# Designing a minibinder against UPF0102 protein SAMN05421753_105275

The target, UPF0102 protein SAMN05421753_105275 from Planctomycetales: MAVFRVGWLRRLFGDRGERAAARYLRRQGYRILARQARSRSGEIDLIALDQGTIVFVEVKTRTSHVKGHPAEAVDAAKQRQMTRAALAWLKRRKLLNHRGRFDIVAITWHPGSPPVIEHFKDAFQGTGQGQMYS

The starting design, a minibinder of 94 residues: HEEELMRILLKLKDFFDEGDNGHPEYVNELRIAFRKLRRFLEKFSDEKSRRIIEIVDEVLELIRDYQEKGSGSIKTLFSRIKERVERMIRILEE

Computed backbone of the complex, before any changes:
């Protein structure tokens, strides 16, 4: 096993898509609260604040735009995982009654051009639990 | 060890070259990265490694001054760190 590999840099800084999504969200006026938020229930790519609403963000990346938005690729299992991770994050901070939502930021990379960024607000509801939307 | 070091330095250079990453949220991660780099380099006694350690120590001092004094520009800090990463790469290319 290599002792000194580049992979730990990715752990520290996230991947290129996650960094691009964070830059985009800051330009939209969001404040980044956490990156690569891990819990026993899973990982959330970005957590941000949008005017008092806590936004849990899934970042999707690809090298070309194919028919059908990336939001359609977040299946029910992933939605459940993100919901559990978001609740764990909120619980640790005593924010379970705070307003929350789930967004997707889709990034399409094009050689020689700036990436195309699509932001899907409220892309899905938390599964089986209405508490964080009350 | 030089190949692994070059891969690390090139990834750091990419971080500084890509877009608008000059935000204070990355400063602690940069400090951690350069501390890890220093620890890796300490295993070697060759002249290139010694010269690169000196530059890593410059970077760590820049970060410490920024975090302790709270008055510096994040843009200036990132520019100074980027320049030093480029110097480290040039040493490896000798």
């Amino acid at each position: 096993m290599a002792v000194f590999r580049v992979g730990w840099l990715r752990r520290l800084f996230g991947d290129r898509g996650e960094r691009a999504a964070a830059r985009y969200l800051r330009r939209q006026g969001y404040r980044i609260l956490a990156r690569q938020a891990r819990s026993r229930s899973g990982e959330i790519d970005l957590i941000a604040l949008d005017q008092g609403t806590i936004v849990f963000v899934e970042v999707k990346t690809r090298t070309s735009h194919v028919k059908g938005h990336p939001a359609e690729a977040v299946d029910a299992a992933k939605q459940r995982q993100m919901t559990r991770a978001a609740l764990a994050w909120l619980k640790r901070r005593k924010l379970l009654n705070h307003r929350g939502r789930f967004d997707i930021v889709a990034i399409t990379w094009h050689p020689g051009s700036p990436p195309v960024i699509e932001h899907f607000k409220d892309a899905f509801q938390g599964t089986g639990q209405g508490q964080m939307y009350s | 060890h030089e190949e692994e070091l070059m891969r690390i330095l090139l990834k750091l250079k990419d971080f500084f070259d890509e877009g608008d990453n000059g935000h204070p949220e990355y400063v602690n991660e940069l400090r951690i990265a350069f501390r890890k780099l220093r620890r890796f380099l300490e295993k070697f006694s060759d002249e290139k490694s010694r010269r690169i350690i000196e530059i890593v120590d410059e970077v760590l001092e820049l970060i410490r001054d920024y975090q302790e004094k709270g008055s510096g520009s994040i843009k200036t800090l990132f520019s100074r760190i980027k320049e030093r990463v480029e110097r480290m790469i040039r040493i490896l290319e000798e």

The site has two chemically different parts. Near the target's N terminus, Phe4, Trp8, Leu9, Leu12 and Phe13 form a hydrophobic surface, which binder helices 1 and 2 cover. Beside it, target Arg19, Arg23, Arg26 and Arg35 face the loop joining those helices and the turns on either side of it.

All structures and binding effects here are model predictions, and experiments might show something different. Each step mutates the parent, meaning the best binder design so far.

1. Tyrosine 26 to isoleucine and leucine 37 to alanine both change helix 2, where Tyr26 lies against target Phe13 and Arg35, and Leu37 against target Phe4. The variant ranks far lower and is dropped. It cannot be placed on the target with confidence, so its contacts are unknown. Shrinking side chains at both ends of the hydrophobic surface probably removes useful packing, though the two effects cannot be separated.

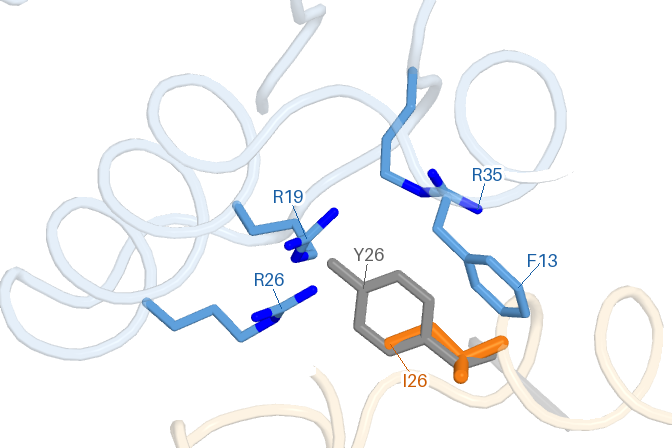
Tyrosine 26 to isoleucine, laid onto the parent's pose, with the old side chain gray, the new one orange, and target Phe13, Arg19, Arg26 and Arg35 blue. Here and below, any dashes link polar atoms that lie close in one sampled model; a bond that most other predictions lack is treated as absent in the text.

2. Alanine 33 to phenylalanine comes with lysine 36 to tryptophan, also in helix 2. Ala33 touches target Trp8 and Phe13, and Lys36 touches Trp8. This is a poorer predicted binder, so the parent stays. No reliable binding arrangement emerges. Two added rings a turn apart may crowd target Trp8, but neither can be blamed individually.

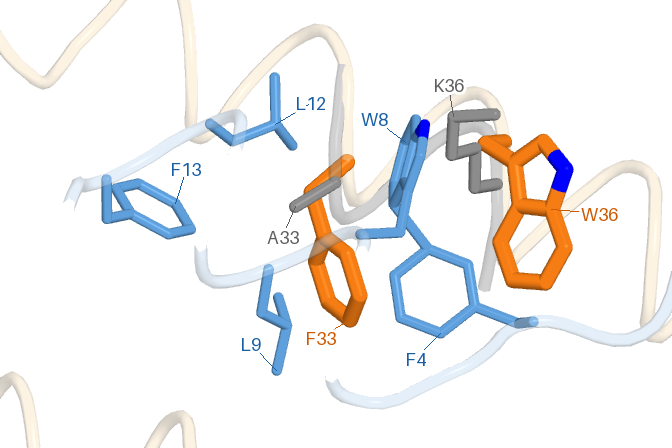
Alanine 33 to phenylalanine and lysine 36 to tryptophan, with target Phe4, Trp8, Leu9, Leu12 and Phe13.

3. Glutamate 29 to serine replaces a helix 2 residue that rests against target Leu12 and Phe13 and forms a salt bridge with target Arg35. Predicted affinity increases, and the variant becomes the parent. Ser29 keeps both hydrophobic neighbours and hydrogen bonds to Arg35 and to the backbone of target Leu12. Target Phe13 gains contact with binder Leu12 and loses it with binder Tyr26. A small hydroxyl likely suits this hydrophobic edge better than a carboxylate, which is costly to pull out of water.

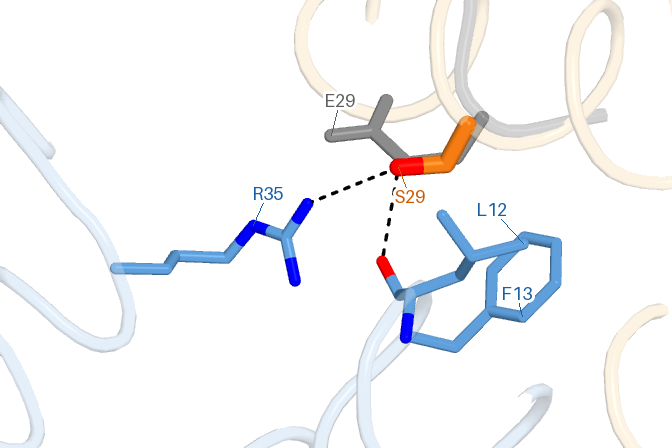
Glutamate 29 to serine, with target Leu12, Phe13 and Arg35.

4. Leucine 30 to phenylalanine alters the next residue along, which touches target Phe13. The variant outperforms the parent in silico and replaces it. Phe30 meets the same ring, binder Tyr26 regains its contact there, and binder Asn21 settles against target Arg23, although binder Ser29 loses its hydrogen bond to target Arg35. Fuller aromatic packing around Phe13 is the likely benefit.

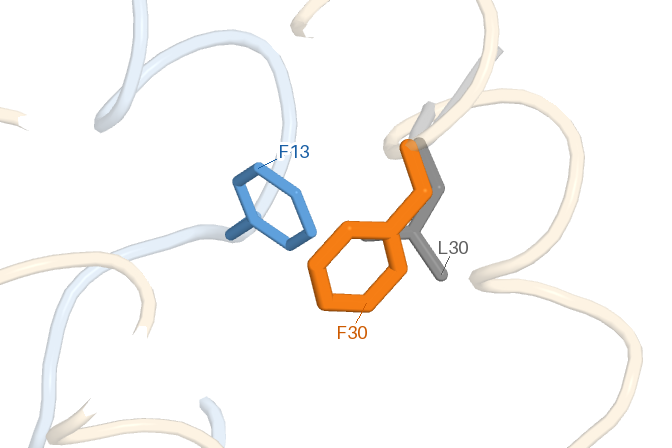
Leucine 30 to phenylalanine, beside target Phe13.

5. Glutamate 25 to tyrosine changes a residue early in helix 2 that forms salt bridges with target Arg26 and Arg35. Predicted affinity decreases sharply, and the parent is retained. Tyr25 lies along Arg35 and hydrogen bonds to it, while binder His23 and Tyr26 gain contacts with target Arg26 and Arg19, respectively. However, binder Glu18 and Asn21 lose their polar links to target Arg23. In this parent, the lost interactions seem to cost more than the ring provides.

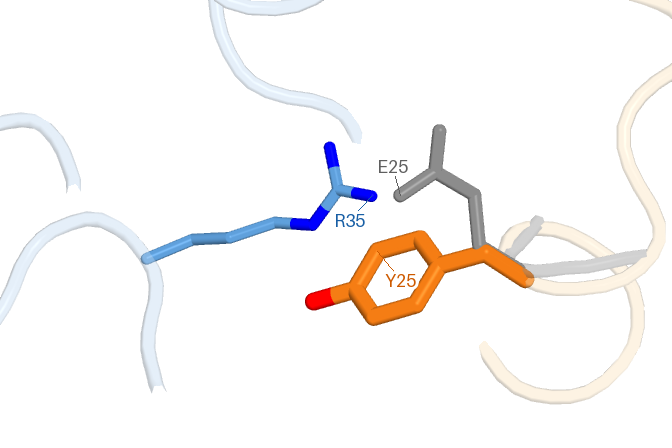
Glutamate 25 to tyrosine near target Arg35, with the parent laid onto the new pose.

6. Glycine 19 to glutamate adds a side chain in the loop after helix 1, where Gly19 only grazes target Arg23. The design ranks lower and is set aside. Glu19 forms a salt bridge with target Arg27 and binder Asp20 meets Arg23, but binder Glu18 and Asn21 lose hydrogen bonds to Arg23. Glycine may permit a loop shape that matters more than the added charge pair.

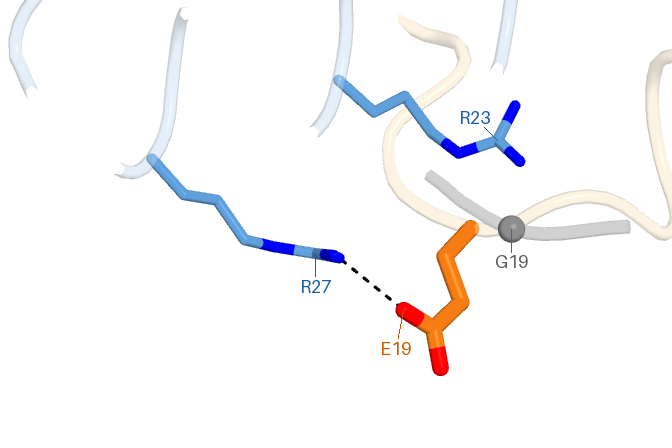
Glycine 19 to glutamate, with target Arg23 and Arg27.

7. Histidine 23 to glutamine is paired with valine 56 to isoleucine. His23, in the loop, leans on target Arg26, while Val56 in helix 3 has no consistent target contact. The result is a better predicted binder, and both mutations carry forward. Gln23 still meets Arg26, and Ile56 stays off the interface. Binder Glu4 loses a hydrogen bond to the backbone of target Arg5, and binder Leu12 loses touch with target Leu9. The contacts do not explain the gain.

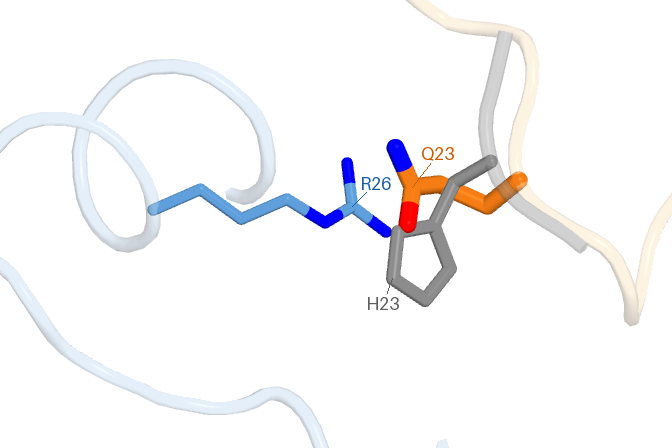
Histidine 23 to glutamine, beside target Arg26.

8. Phenylalanine 40 to glycine removes a helix 2 side chain that, in this parent, touches target Val3. Predicted affinity is about the same, and the parent stays. Gly40 hardly reaches target Val3 and Phe4, but binder His1 and Leu5 now meet Phe4, and binder Leu37 meets target Trp8. That repacking may make up for the missing ring.

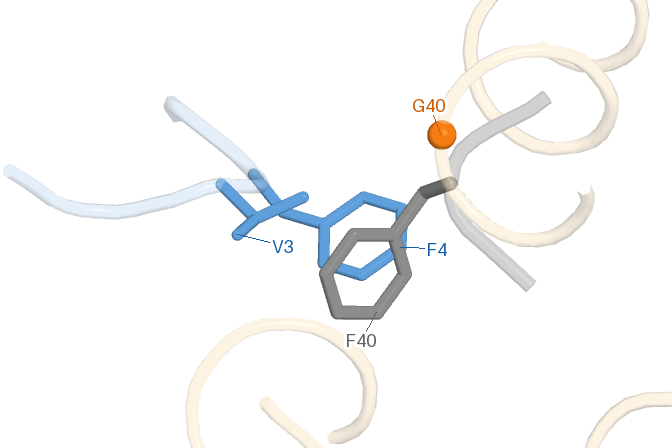
Phenylalanine 40 to glycine, with target Val3 and Phe4.

9. Glutamate 25 to tyrosine is combined with isoleucine 32 to arginine in helix 2. Here Glu25 pairs with target Arg26, and binder Ile32 touches target Leu12. The variant ranks higher and becomes the parent. Tyr25 hydrogen bonds to Arg26, lies against target Ile32 and Arg35, and makes a backbone hydrogen bond with Arg35. Arg32 keeps the Leu12 contact. Binder Asp20, Tyr26 and Ser29 gain interactions with target Arg26, Arg19 and Arg35, respectively. Unlike in step 5, the links to target Arg23 survive, so the tyrosine's value appears to depend on context, whether that is Arg32 or the mutations from step 7.

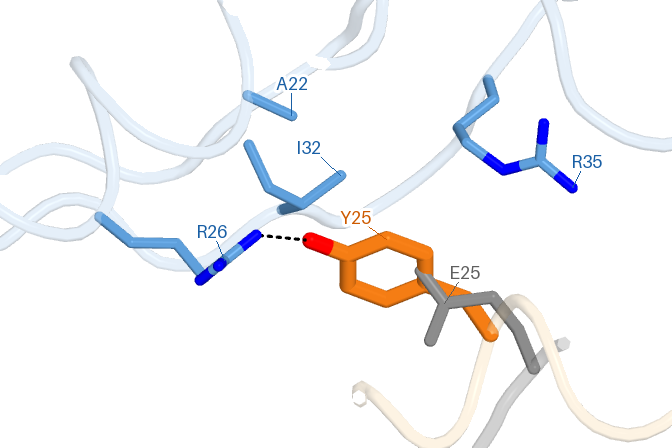
Glutamate 25 to tyrosine, with target Ala22, Arg26, Ile32 and Arg35.

10. Glutamine 23 to tyrosine accompanies tyrosine 26 to methionine. Gln23 touches target Arg26, and Tyr26 spans target Phe13, Arg19 and Arg35. The pair underperforms badly in silico and is discarded. The modelled complex is too uncertain to give contacts. Step 1 also replaces Tyr26 and fares similarly, which suggests that this ring matters, though neither step isolates it.

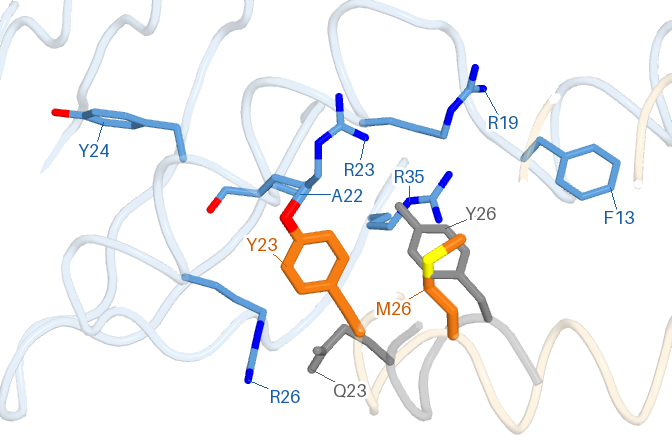
Tyrosine 26 to methionine and glutamine 23 to tyrosine, with target residues including Phe13, Arg19, Arg26 and Arg35.

11. Lysine 36 to arginine changes a helix 2 residue lying against target Phe4 and Trp8. The ranking hardly moves, so Lys36 stays. Arg36 keeps the Trp8 contact but not the one with Phe4. Either long, positive side chain can presumably cover the tryptophan ring.

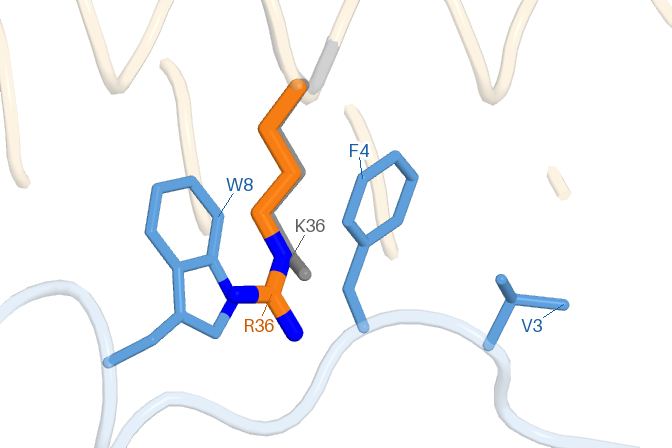
Lysine 36 to arginine, with target Val3, Phe4 and Trp8.

12. Tyrosine 25 to glutamate is tried with arginine 32 to lysine. Tyr25 engages target Arg26, Ile32 and Arg35, and binder Arg32 touches target Leu12. Predicted affinity decreases, and neither is kept. Glu25 makes only a salt bridge with Arg26, while Lys32 still reaches Leu12. Binder Asp20 loses its backbone hydrogen bond with Arg26, and binder Tyr26 its contact with target Arg19. The tyrosine's broader reach is a plausible cause, but the lysine may contribute.

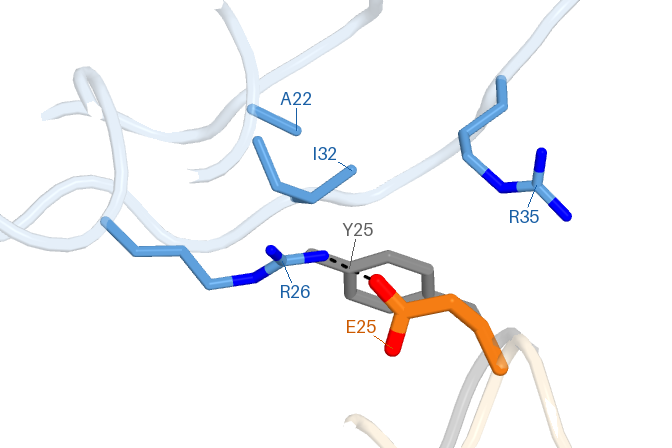
Tyrosine 25 to glutamate, with target Ala22, Arg26, Ile32 and Arg35.

13. Phenylalanine 40 to glycine is made in the current parent, where the ring touches target Phe4. The two designs rank about level, and Phe40 remains. Gly40 only brushes target Val3 and Phe4. Binder His1 and Leu5 pick up Phe4, and binder Lys36 shifts from Phe4 to Val3. The target's N-terminal loop seems to accept several packing arrangements.

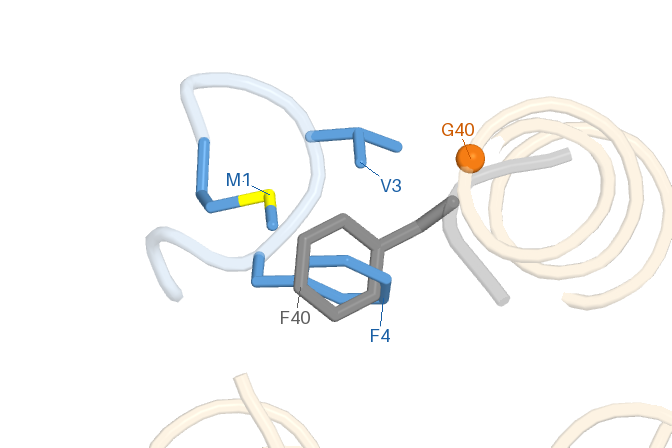
Phenylalanine 40 to glycine, with target Met1, Val3 and Phe4.

14. Histidine 1 to glutamine changes the binder's first residue, which has no lasting contact with the target. Predicted affinity is essentially unchanged, and the parent stands. Gln1 finds no stable partner either, as might be expected at a free chain end.

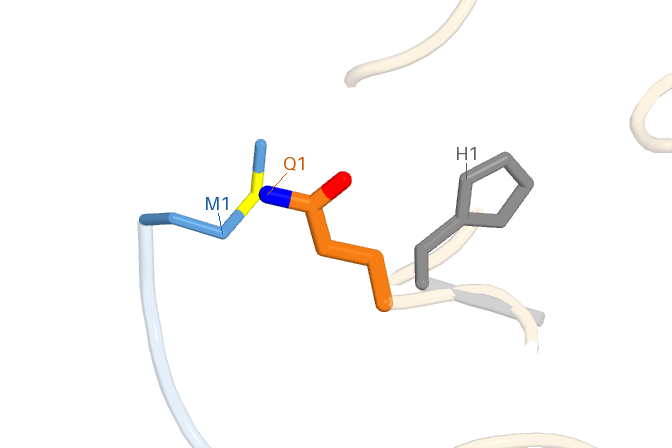
Histidine 1 to glutamine, with target Met1.

15. Lysine 11 to valine in helix 1 joins alanine 33 to phenylalanine in helix 2. Lys11 touches target Leu9, and Ala33 touches target Trp8 and Phe13. The variant roughly matches the parent in silico and is not adopted. Val11 makes no regular contact, while Phe33 reaches target Phe4, Leu9 and Phe13. Binder Glu4, Ile8 and Tyr26 lose target Phe4, Trp8 and Arg19, respectively. Gains and losses may cancel. A ring can evidently fit at position 33, so the result of step 2 may reflect Trp36 or that earlier parent.

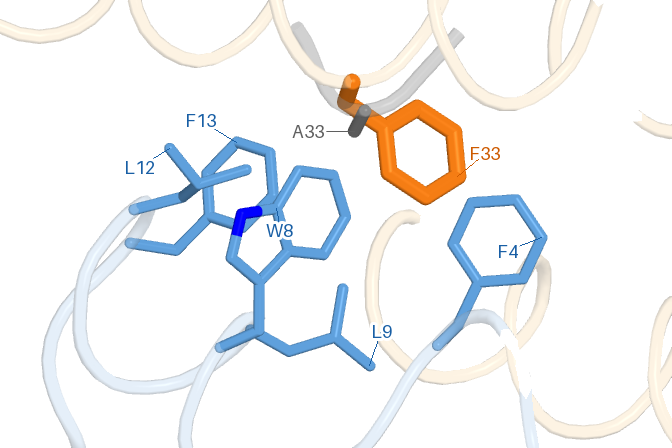
Alanine 33 to phenylalanine, with target Phe4, Trp8, Leu9, Leu12 and Phe13.

16. Glutamate 18 to arginine comes with phenylalanine 40 to valine. Glu18, at the end of helix 1, forms salt bridges with target Arg19 and Arg23 and a backbone hydrogen bond with Arg23, while Phe40 touches target Phe4. This is a much poorer predicted binder, and it is dropped. Arg18 puts positive charge close to Arg19, and binder Asp20, Asn21 and Tyr26 lose contacts with the target's arginines. Val40 still meets target Val3 and Phe4. Since position 40 tolerates even glycine, the charge reversal is the likelier cause.

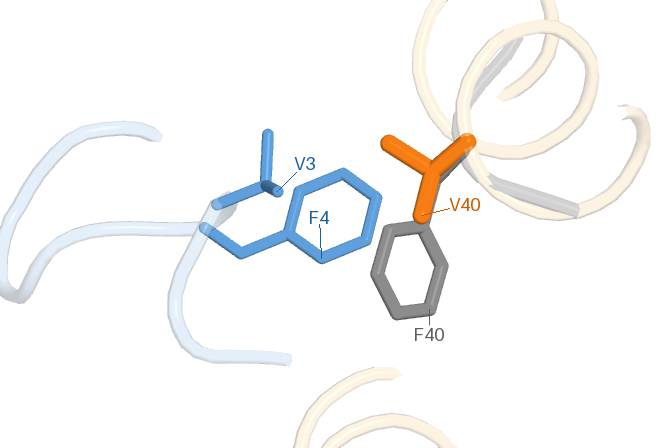
Phenylalanine 40 to valine near target Val3 and Phe4, with the parent laid onto the new pose.

17. Glutamate 18 to asparagine puts a shorter, neutral side chain in place of the partner of target Arg19 and Arg23. Predicted affinity decreases steeply, so Glu18 stays. Asn18 makes no sustained contact with the target. Binder Asn21 loses its contact with Arg19 and its hydrogen bond to Arg23, and binder Asp20 loses its backbone hydrogen bond with target Arg26. Losing the glutamate is thus costly even without repulsion, probably because its salt bridges also hold the adjacent loop against the target.

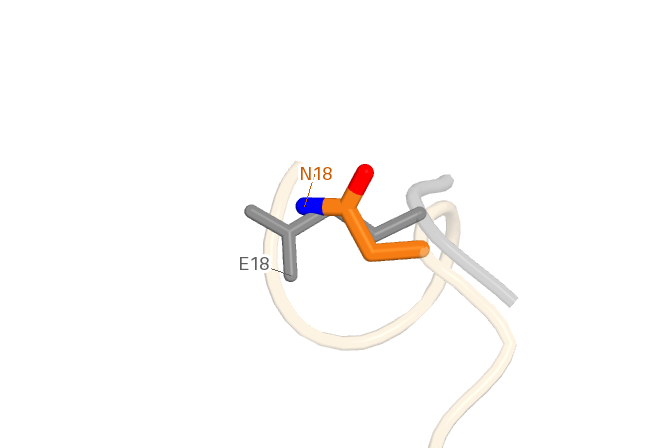
Glutamate 18 to asparagine, with the parent laid onto the new pose and no target residue close enough to draw.

18. Leucine 12 to phenylalanine in helix 1 is paired with lysine 36 to leucine in helix 2. Binder Leu12 touches target Phe13, and Lys36 touches target Phe4 and Trp8. The variant ranks about even with the parent, which is kept. Both new residues retain those contacts, with Phe12 adding target Leu9 and Leu36 adding target Val3. Extra hydrophobic contact seems to offer little on a surface that is already covered.

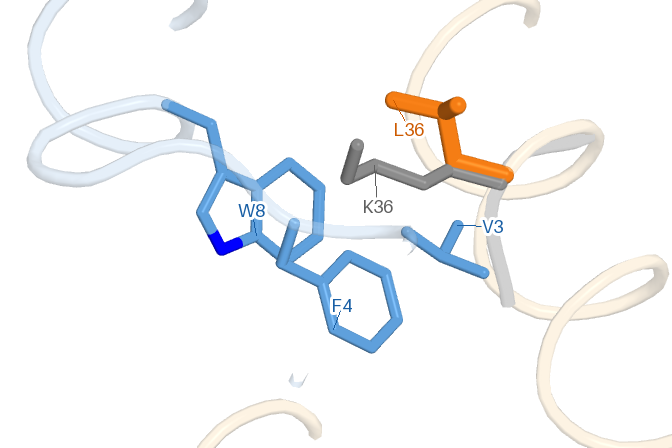
Lysine 36 to leucine, with target Val3, Phe4 and Trp8.

19. Glycine 19 to glutamate is combined with arginine 32 to proline. Gly19 lightly touches target Arg23, and Arg32 rests against target Leu12. The design ranks far lower and is not kept. Glu19 forms no salt bridge this time, Pro32 still touches Leu12, and binder Asn21 loses target Arg19. A few packing contacts appear elsewhere, so contacts alone explain little. Proline probably strains helix 2, adding to the cost that Glu19 shows alone in step 6.

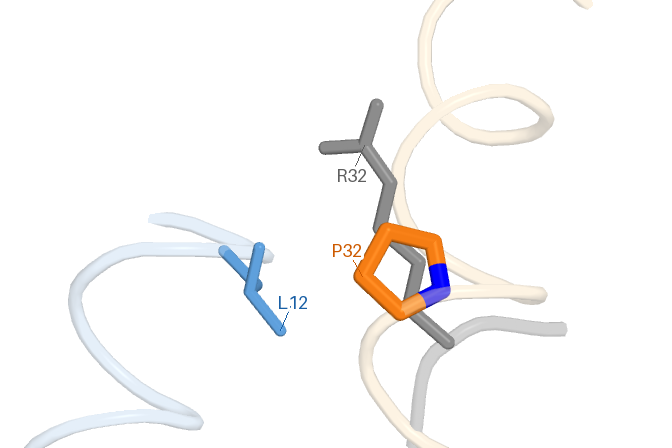
Arginine 32 to proline, beside target Leu12.

The best design overall is the one from step 9: HEEELMRILLKLKDFFDEGDNGQPYYVNSFRRAFRKLRRFLEKFSDEKSRRIIEIIDEVLELIRDYQEKGSGSIKTLFSRIKERVERMIRILEE

It ranks far higher than the start, and its predicted interface is confident. It carries histidine 23 to glutamine, glutamate 25 to tyrosine, glutamate 29 to serine, leucine 30 to phenylalanine, isoleucine 32 to arginine and valine 56 to isoleucine.

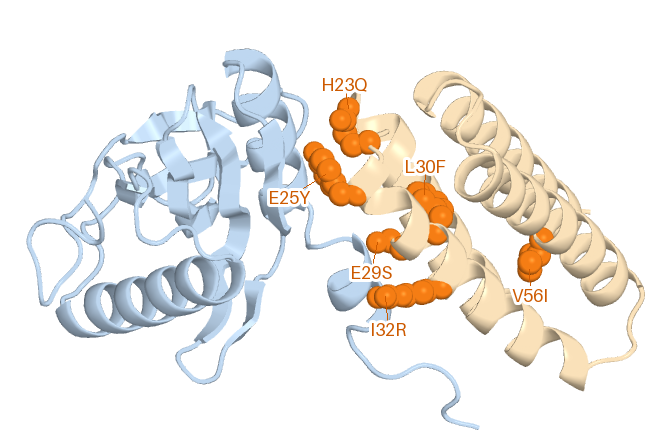
The whole final complex, with the target pale blue, the binder pale orange and the side chains that differ from the start as orange spheres.

Against the target's arginines, the predictions favor a binder with glutamate at position 18, paired with target Arg19 and Arg23, followed by a loop that keeps Gly19 and the hydrogen bonds of Asp20 and Asn21. Tyrosine at binder position 25 reaches target Arg26, Ile32 and Arg35, but is favored here only alongside binder Gln23, Arg32 and Ile56, whose separate roles are unresolved.

Around target Phe13, the predictions favor phenylalanine at binder position 30, a small hydroxyl at 29 and, on less direct evidence, tyrosine at 26. Binder positions 36 and 40, near target Phe4 and Trp8, are more permissive, with no clear gain from any substitution tried. The changes to avoid are removing or reversing the charge at 18, putting glutamate at 19 and, judging from paired mutations, losing the ring at 26, placing large rings at both 33 and 36, or putting proline into helix 2.